# Designing a minibinder against a Chondromyces epoxide hydrolase

Our target is an epoxide hydrolase from Chondromyces, possibly a single domain of it.

Target sequence: MSVVFEFIEALEHVEETGDVEPMARLFTPEAELSNLTMPHVERGVDGVRRFWAAYRGTFKAIRSEFRCVVEGERASALEWTSRARASDGAEVMCKGVSMLEHAGGKIRRFQTYIEPQVTRAPSSAA

Starting binder: SYTFFTYGDVEIAHDEDRDVYLGVPYYEDENGVPRAIPLEGSTPEVVEELYEAVRVIIERRLARAR

Here is the predicted structure of the unmutated complex.
């Protein structure tokens, strides 16, 4: 089974339920994870859990779609768009590219690049 | 400094002297400075595969923009 396919399914699970354990199982114990828009790297088993929990905990709701998936033997790249609802109810839209380094069906390095946003998200009072 | 890859006649590199990014996504930090995707710690084989994957994404994005 493709590690990229398993990643996409595990991300969907995180987004739907908040449960990060199926995602965490896809990473090696030495994994490194980073959001390239910020200068910090999460590492190791606890780092994997922190990274994905922080991802999900940022939003009341979030759903991602993948526009282009390029899978290689050792590395893959995913072009994505995400729609999320912030804590104040505003819809946030972003897009970017995530890069996976993998071996033996496990991910050892995950780097995600979120494109800079130049437009304001509309703020709507219900 | 980073050295990326070329495909066709498109340069995919961060030239630190010219601060130019071609064919590769970048982001701006909190000071407005462009930053390339860092690939430190990866083997040459991984770097080559990753650049090829990113190149395909960039080409498809450019094609959609037309």
């Amino acid at each position: 089974m493709s590690v990229v396919f398993e990643f996409i399914e595990a991300l969907e699970h995180v987004e739907e339920t908040g449960d990060v354990e199926p995602m965490a199982r896809l990473f090696t114990p030495e994994a490194e994870l980073s959001n390239l828009t910020m200068p910090h790297v999460e590492r190791g088993v606890d780092g994997v859990r922190r990274f994905w929990a922080a991802y999900r905990g940022t939003f009341k709701a979030i759903r991602s779609e993948f526009r282009c998936v390029v899978e290689g033997e050792r590395a893959s790249a995913l072009e994505w768009t995400s729609r999320a609802r912030a804590s104040d109810g505003a819809e946030v839209m972003c897009k970017g590219v995530s890069m996976l380094e993998h071996a033996g069906g496990k991910i050892r390095r995950f780097q995600t690049y979120i494109e800079p946003q130049v437009t304001r998200a509309p703020s709507s009072a219900a | 400094s980073y050295t990326f890859f070329t495909y066709g006649d498109v340069e995919i590199a961060h030239d630190e002297d010219r601060d130019v990014y071609l064919g590769v996504p970048y982001y701006e930090d909190e000071n407005g400075v462009p930053r390339a995707i860092p690939l430190e710690g990866s083997t040459p084989e991984v770097v080559e595969e990753l650049y090829e994957a990113v190149r395909v994404i960039i080409e498809r994005r450019l094609a959609r923009a037309r």

Every structure and binding outcome here comes from a computed prediction of the interface, and none has been measured.

## 1. Arg61Glu

After Arg61Glu, the predicted affinity for the target is lower. In the parent sequence, our best design so far, Arg61 sits on the binder's helix and forms salt bridges with the target's Glu79 and Glu115. The variant has no reliable pose, plausibly because it brings a negative charge to an acidic patch.

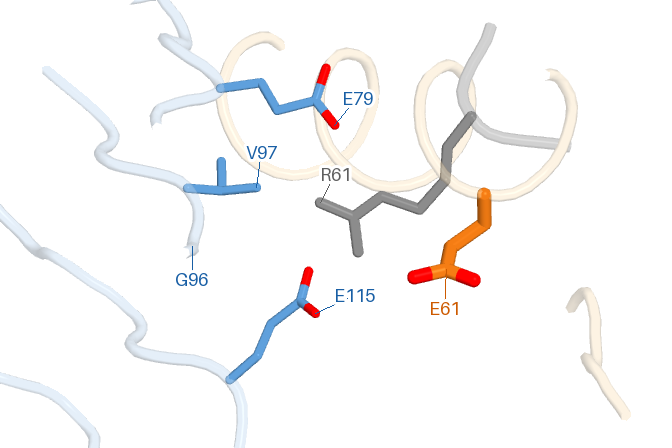
Arg61Glu laid onto the parent's pose by target Glu79 and Glu115, with the old side chain gray, the new one orange and target residues blue. Only one of the repeated predictions is pictured each time, with dashes for its possible hydrogen bonds; some don't hold up in repeat predictions, and the text doesn't count them.

## 2. Ala53Phe

The Ala53Phe variant is predicted to bind worse than the parent. Ala53, on the same helix, rests against the target's Val70 and Ala77. With phenylalanine the model cannot place the binder confidently, so I suspect the ring needs more room than this spot offers.

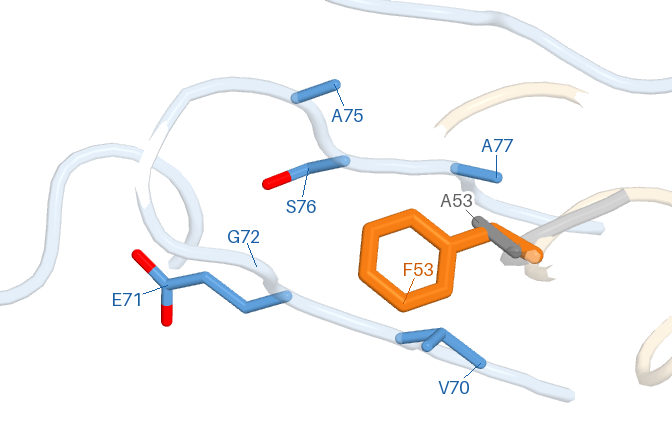
Ala53Phe with target Val70, Ala75 and Ala77.

## 3. Tyr26Phe + Leu50Glu

For Tyr26Phe + Leu50Glu, predicted binding goes down. The binder's loop residue Tyr26 only grazes target Tyr113, while Leu50 on the helix packs against target Ala75 and Met99. No dependable pose emerges. A charge on that nonpolar surface is the natural suspect, but we cannot separate the two changes.

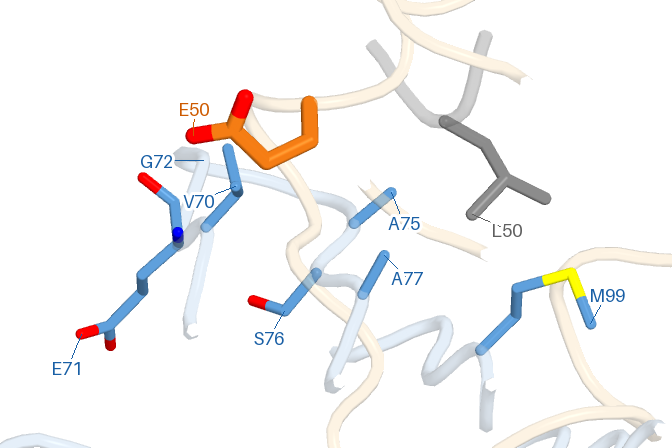
Leu50Glu laid onto the parent's pose, with target Ala75 and Met99.

## 4. Ile57Val

With Ile57Val, the modelled complex seems more loosely bound. The binder's Ile57 reaches from the helix across the target's Cys68, Ala77, Leu78, Glu79 and Val97. Valine is just one carbon smaller, yet the pose becomes uncertain, suggesting that this patch needs to be well filled.

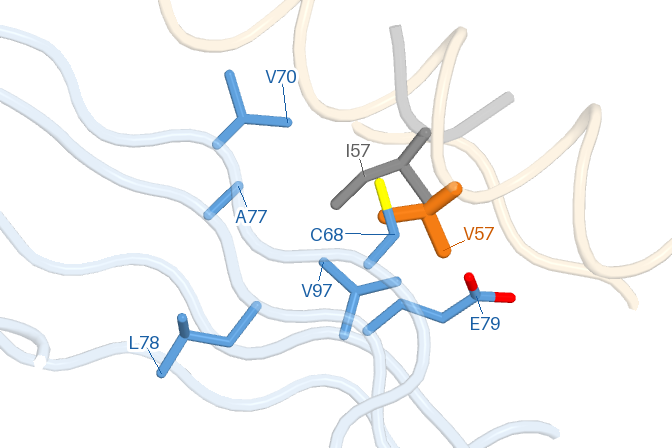
Ile57Val laid onto the parent's pose, with target Cys68, Ala77, Leu78, Glu79 and Val97.

## 5. Val46Thr

Once Val46Thr is made, the predicted interaction is undermined. Val46, early in the binder's helix, lies against the target's Arg74 and Glu101. Threonine keeps the shape but trades a methyl for a hydroxyl, and the model no longer settles on a pose. Those charged neighbours may be offering their carbon stems as a packing surface.

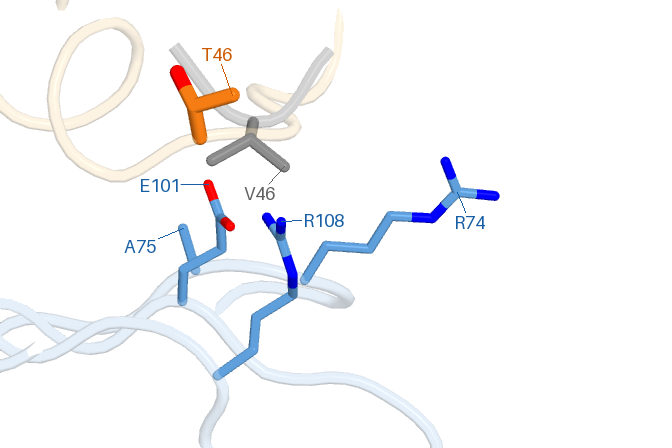
Val46Thr with target Arg74 and Glu101.

## 6. Ala53Leu

Adding Ala53Leu to the binder is expected to weaken binding. We are back at the alanine facing target Val70 and Ala77. Leucine is more flexible than phenylalanine, but it too leaves the placement in doubt, which again suggests crowding.

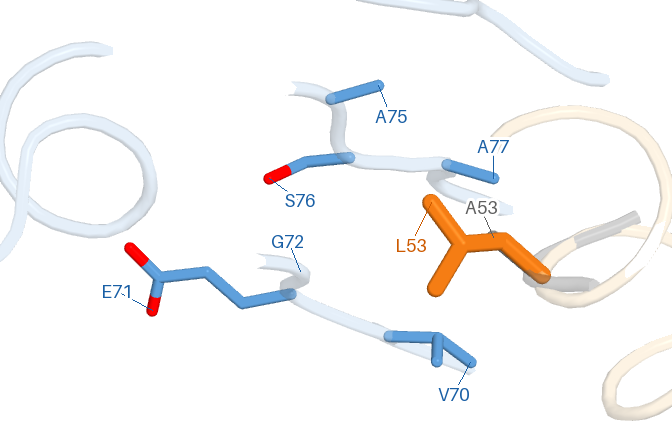
Ala53Leu with target Val70, Ala75 and Ala77.

## 7. Val46Trp

After Val46Trp, the computed affinity is lower. A large ring replaces the valine that packs on target Arg74 and Glu101, and we get no trustworthy pose. Taken with threonine, this suggests that the position prefers something both compact and nonpolar.

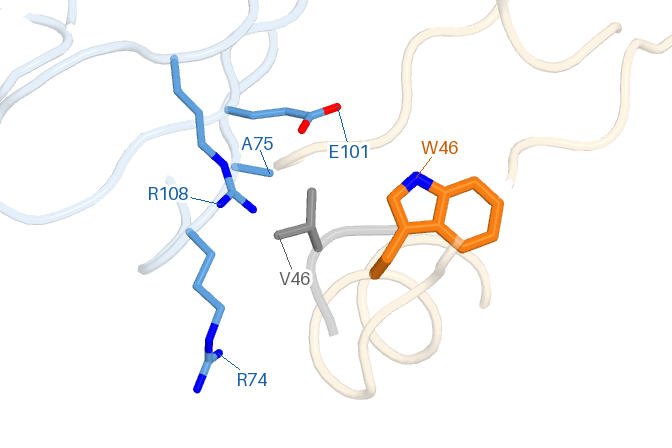
Val46Trp laid onto the parent's pose, with target Arg74 and Glu101.

## 8. Thr43Ala + Ala53Ile

The Thr43Ala + Ala53Ile variant is a worse predicted binder than the parent. The binder's Thr43 is a loop residue with no lasting target contact, whereas Ala53 meets target Val70 and Ala77. The pose is unresolved. Too much bulk at 53 would fit what we have seen, though Thr43Ala could also contribute.

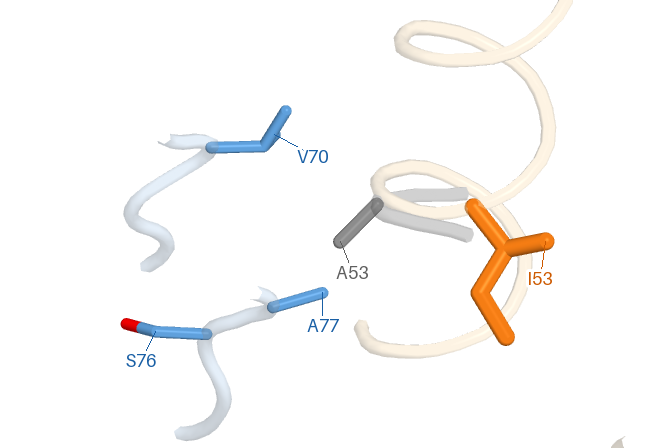
Ala53Ile laid onto the parent's pose, with target Val70, Ser76 and Ala77.

## 9. Tyr27Trp + Gly41Lys

For Tyr27Trp + Gly41Lys, the predicted direction is downward. Tyr27, in a binder loop, packs on target Leu36, and Gly41, on a binder strand, just brushes target Arg109. We lose any convincing pose. The larger ring may fit poorly, or lysine may be unwelcome near arginine, and this trial cannot tell us which.

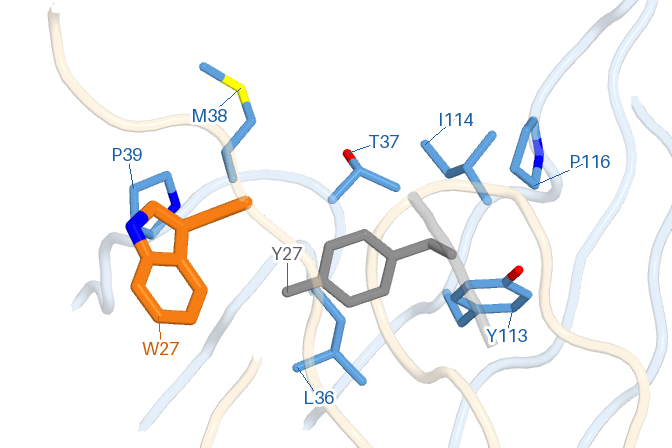
Tyr27Trp laid onto the parent's pose, with target Leu36, Tyr113 and Pro116.

## 10. Arg61His

With Arg61His, the complex is predicted to be looser, and its arrangement is uncertain. Histidine is shorter than arginine and mostly neutral, a poor substitute in the salt bridges to target Glu79 and Glu115. Alongside the glutamate result, this points to a need for a long, positive side chain.

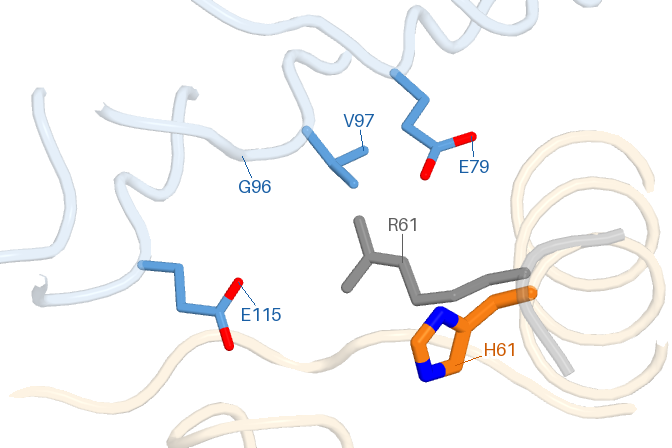
Arg61His with target Glu79 and Glu115.

## 11. Leu22Val

Once Leu22Val is made, the predicted interaction is greatly strengthened. Now, this position lies on a binder strand, and neither leucine nor valine keeps steady contact with the target. Instead, the pose shifts. The binder's Glu30 gains a salt bridge to target Lys95, its Ile37 packs on target Tyr113, and its Leu39 on target Met99. Meanwhile, binder Glu40 loses its backbone hydrogen bond to target Arg109, and binder Ala53 leaves target Ala77.

Valine favors strands and may help the binder's sheet settle differently, but that is an inference. This variant becomes the parent sequence.

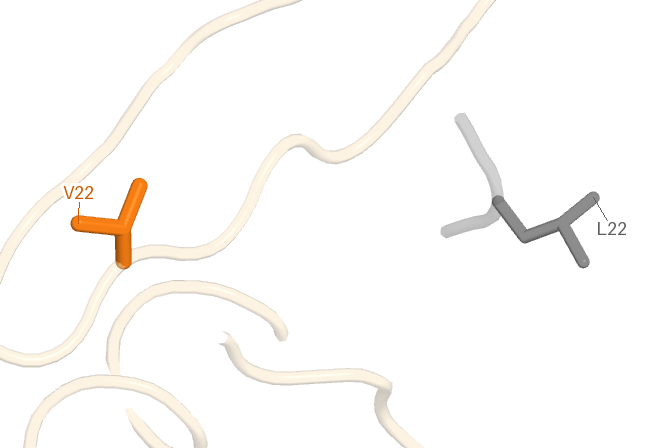
Leu22Val with the old binder laid onto the new pose, and no target residue close enough to draw.

## 12. Ser42Tyr

Adding Ser42Tyr should, by prediction, make binding far weaker. From a binder loop, Ser42 hydrogen bonds to the target's Glu101 and Arg109, with a backbone bond to Glu101 as well. Tyrosine gives no credible pose. It keeps a hydroxyl, but probably holds it too far out, on a ring too large for the site.

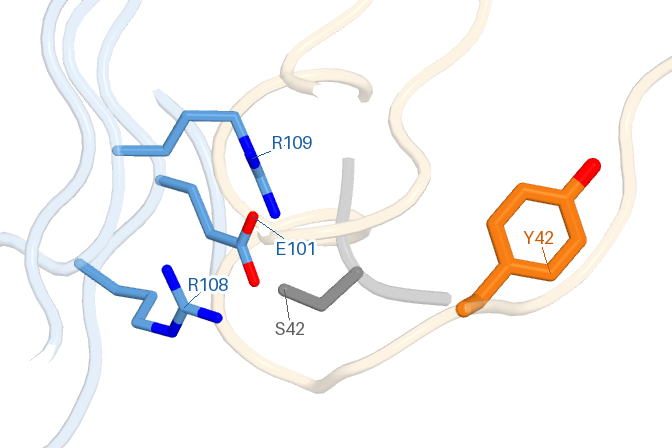
Ser42Tyr laid onto the parent's pose, with target Glu101, Arg108 and Arg109.

## 13. Val20Ser

After Val20Ser, the predicted affinity is much lower. Val20, on the same binder strand as Val22, only skims target Arg109, and serine makes no steady contact. The larger losses are elsewhere: binder Glu30 gives up its salt bridge to target Lys95, and binder Ile37 and Leu39 come off target Met99. Perhaps a nonpolar residue here supports the fold that presents them.

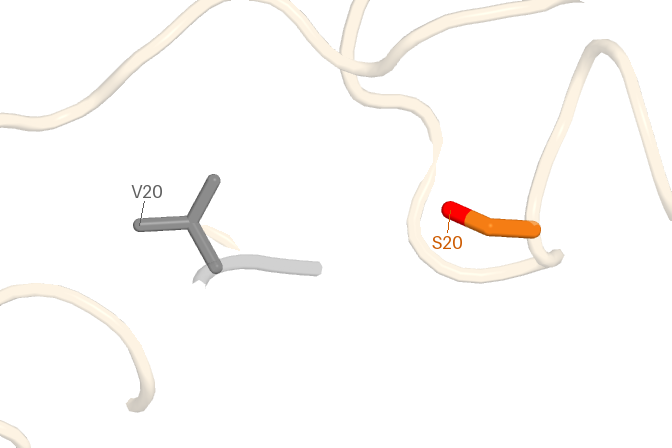
Val20Ser with the old binder laid onto the new pose, and no target residue near enough to show.

## 14. Ala53Val

The Ala53Val variant is predicted to be a far worse binder than the parent. Alanine now packs only on target Val70, while valine also reaches target Ala75, Ser76 and Ala77. But look elsewhere: binder Glu30 loses its salt bridge to target Lys95, and binder Glu45 stops packing on target Arg74. The extra bulk may wedge the helix out of position, so more local contact need not mean a better interface.

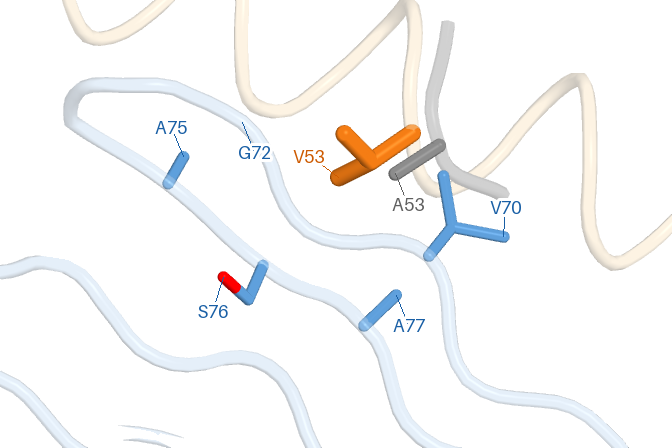
Ala53Val with target Val70, Ala75, Ser76 and Ala77.

## 15. Tyr2Phe + Glu40Gln

For Tyr2Phe + Glu40Gln, predicted binding moves upward. Position 2, on the binder's first strand, has no steady target contact before or after. At binder strand position 40, glutamine keeps glutamate's backbone hydrogen bond to target Gln111 but no longer packs against it. These contacts do not explain the gain, and neither change can take the credit alone. Both go into the new parent sequence.

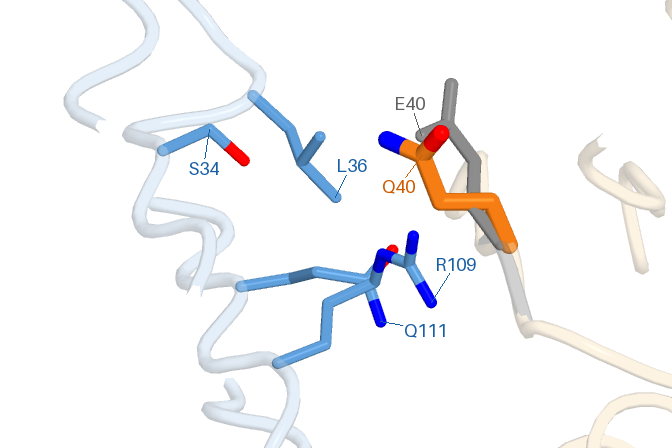
Glu40Gln with target Leu36, Arg109 and Gln111.

## 16. Gln40Arg

With Gln40Arg, the modelled complex seems more tightly bound. Arginine retains the backbone bond to target Gln111 and adds packing on target Arg109. That may surprise you, but arginines can lie against each other despite their like charges. Farther away, binder Tyr27 gains packing on target Val97 and Tyr113 and a hydrogen bond to target Glu115, while binder Ile37 leaves target Met99. The benefit may therefore be partly indirect. We carry this change forward.

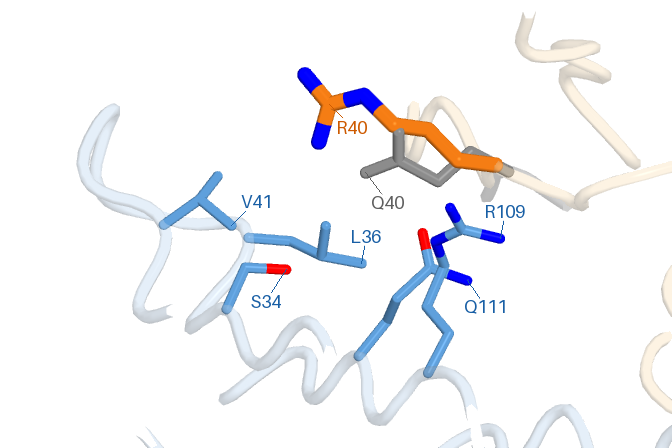
Gln40Arg with target Leu36, Arg109 and Gln111.

## 17. Val20Met

Once Val20Met is made, the predicted interaction stays about as it is in the parent. Valine brushes target Arg109, and methionine lightly touches that residue and target Glu32. Compared with serine, this suggests that nonpolar character matters more here than exact shape. We keep the parent sequence.

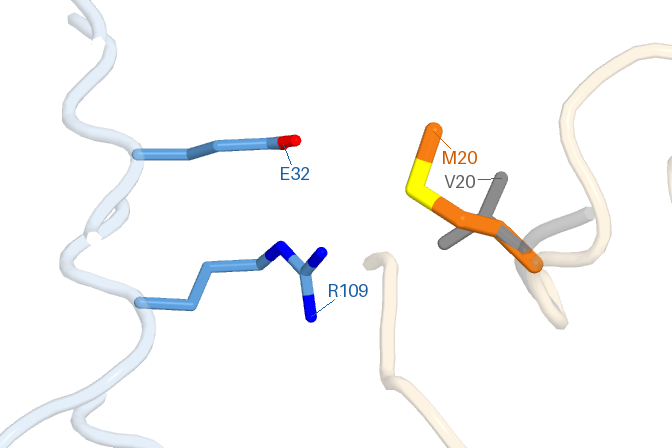
Val20Met with target Glu32 and Arg109.

## What this target wants from a binder

Our best design comes from trial 16 and differs from the start by Tyr2Phe + Leu22Val + Glu40Arg. It is predicted to bind far better, with a confidently modelled interface.

Final binder: SFTFFTYGDVEIAHDEDRDVYVGVPYYEDENGVPRAIPLRGSTPEVVEELYEAVRVIIERRLARAR

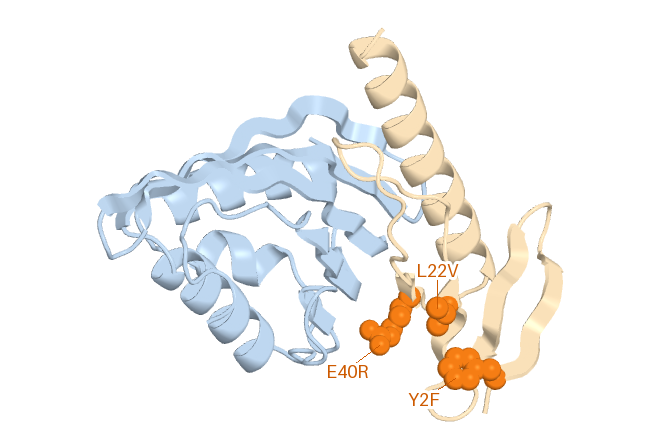
The final complex, with the target pale blue, the binder pale orange and side chains that differ from the start as orange spheres.

The predictions favor a helix fitted closely against the target's sheet. On the binder, that means compact, nonpolar Val46 against target Arg74 and Glu101, tiny Ala53 against target Val70, and the full reach of Ile57 around target Ala77 and Val97. Binder Leu50 covers target Ala75 and Met99, though it is only changed as part of a pair.

Around this core, they favor long, positive Arg61 facing target Glu79 and Glu115, small, polar Ser42 bonding to target Glu101 and Arg109, and Arg40 lying along target Arg109. Contacts from binder Tyr27 to target Tyr113 and Glu115, and from binder Glu30 to target Lys95, accompany the predicted gains. Behind the interface, the models prefer valine to leucine at binder position 22 and a nonpolar residue at 20.

What they disfavor in the binder is enlarging Ala53, trimming Ile57, putting bulk at 42 or 46, making 20 or 46 polar, and taking the positive charge away from 61.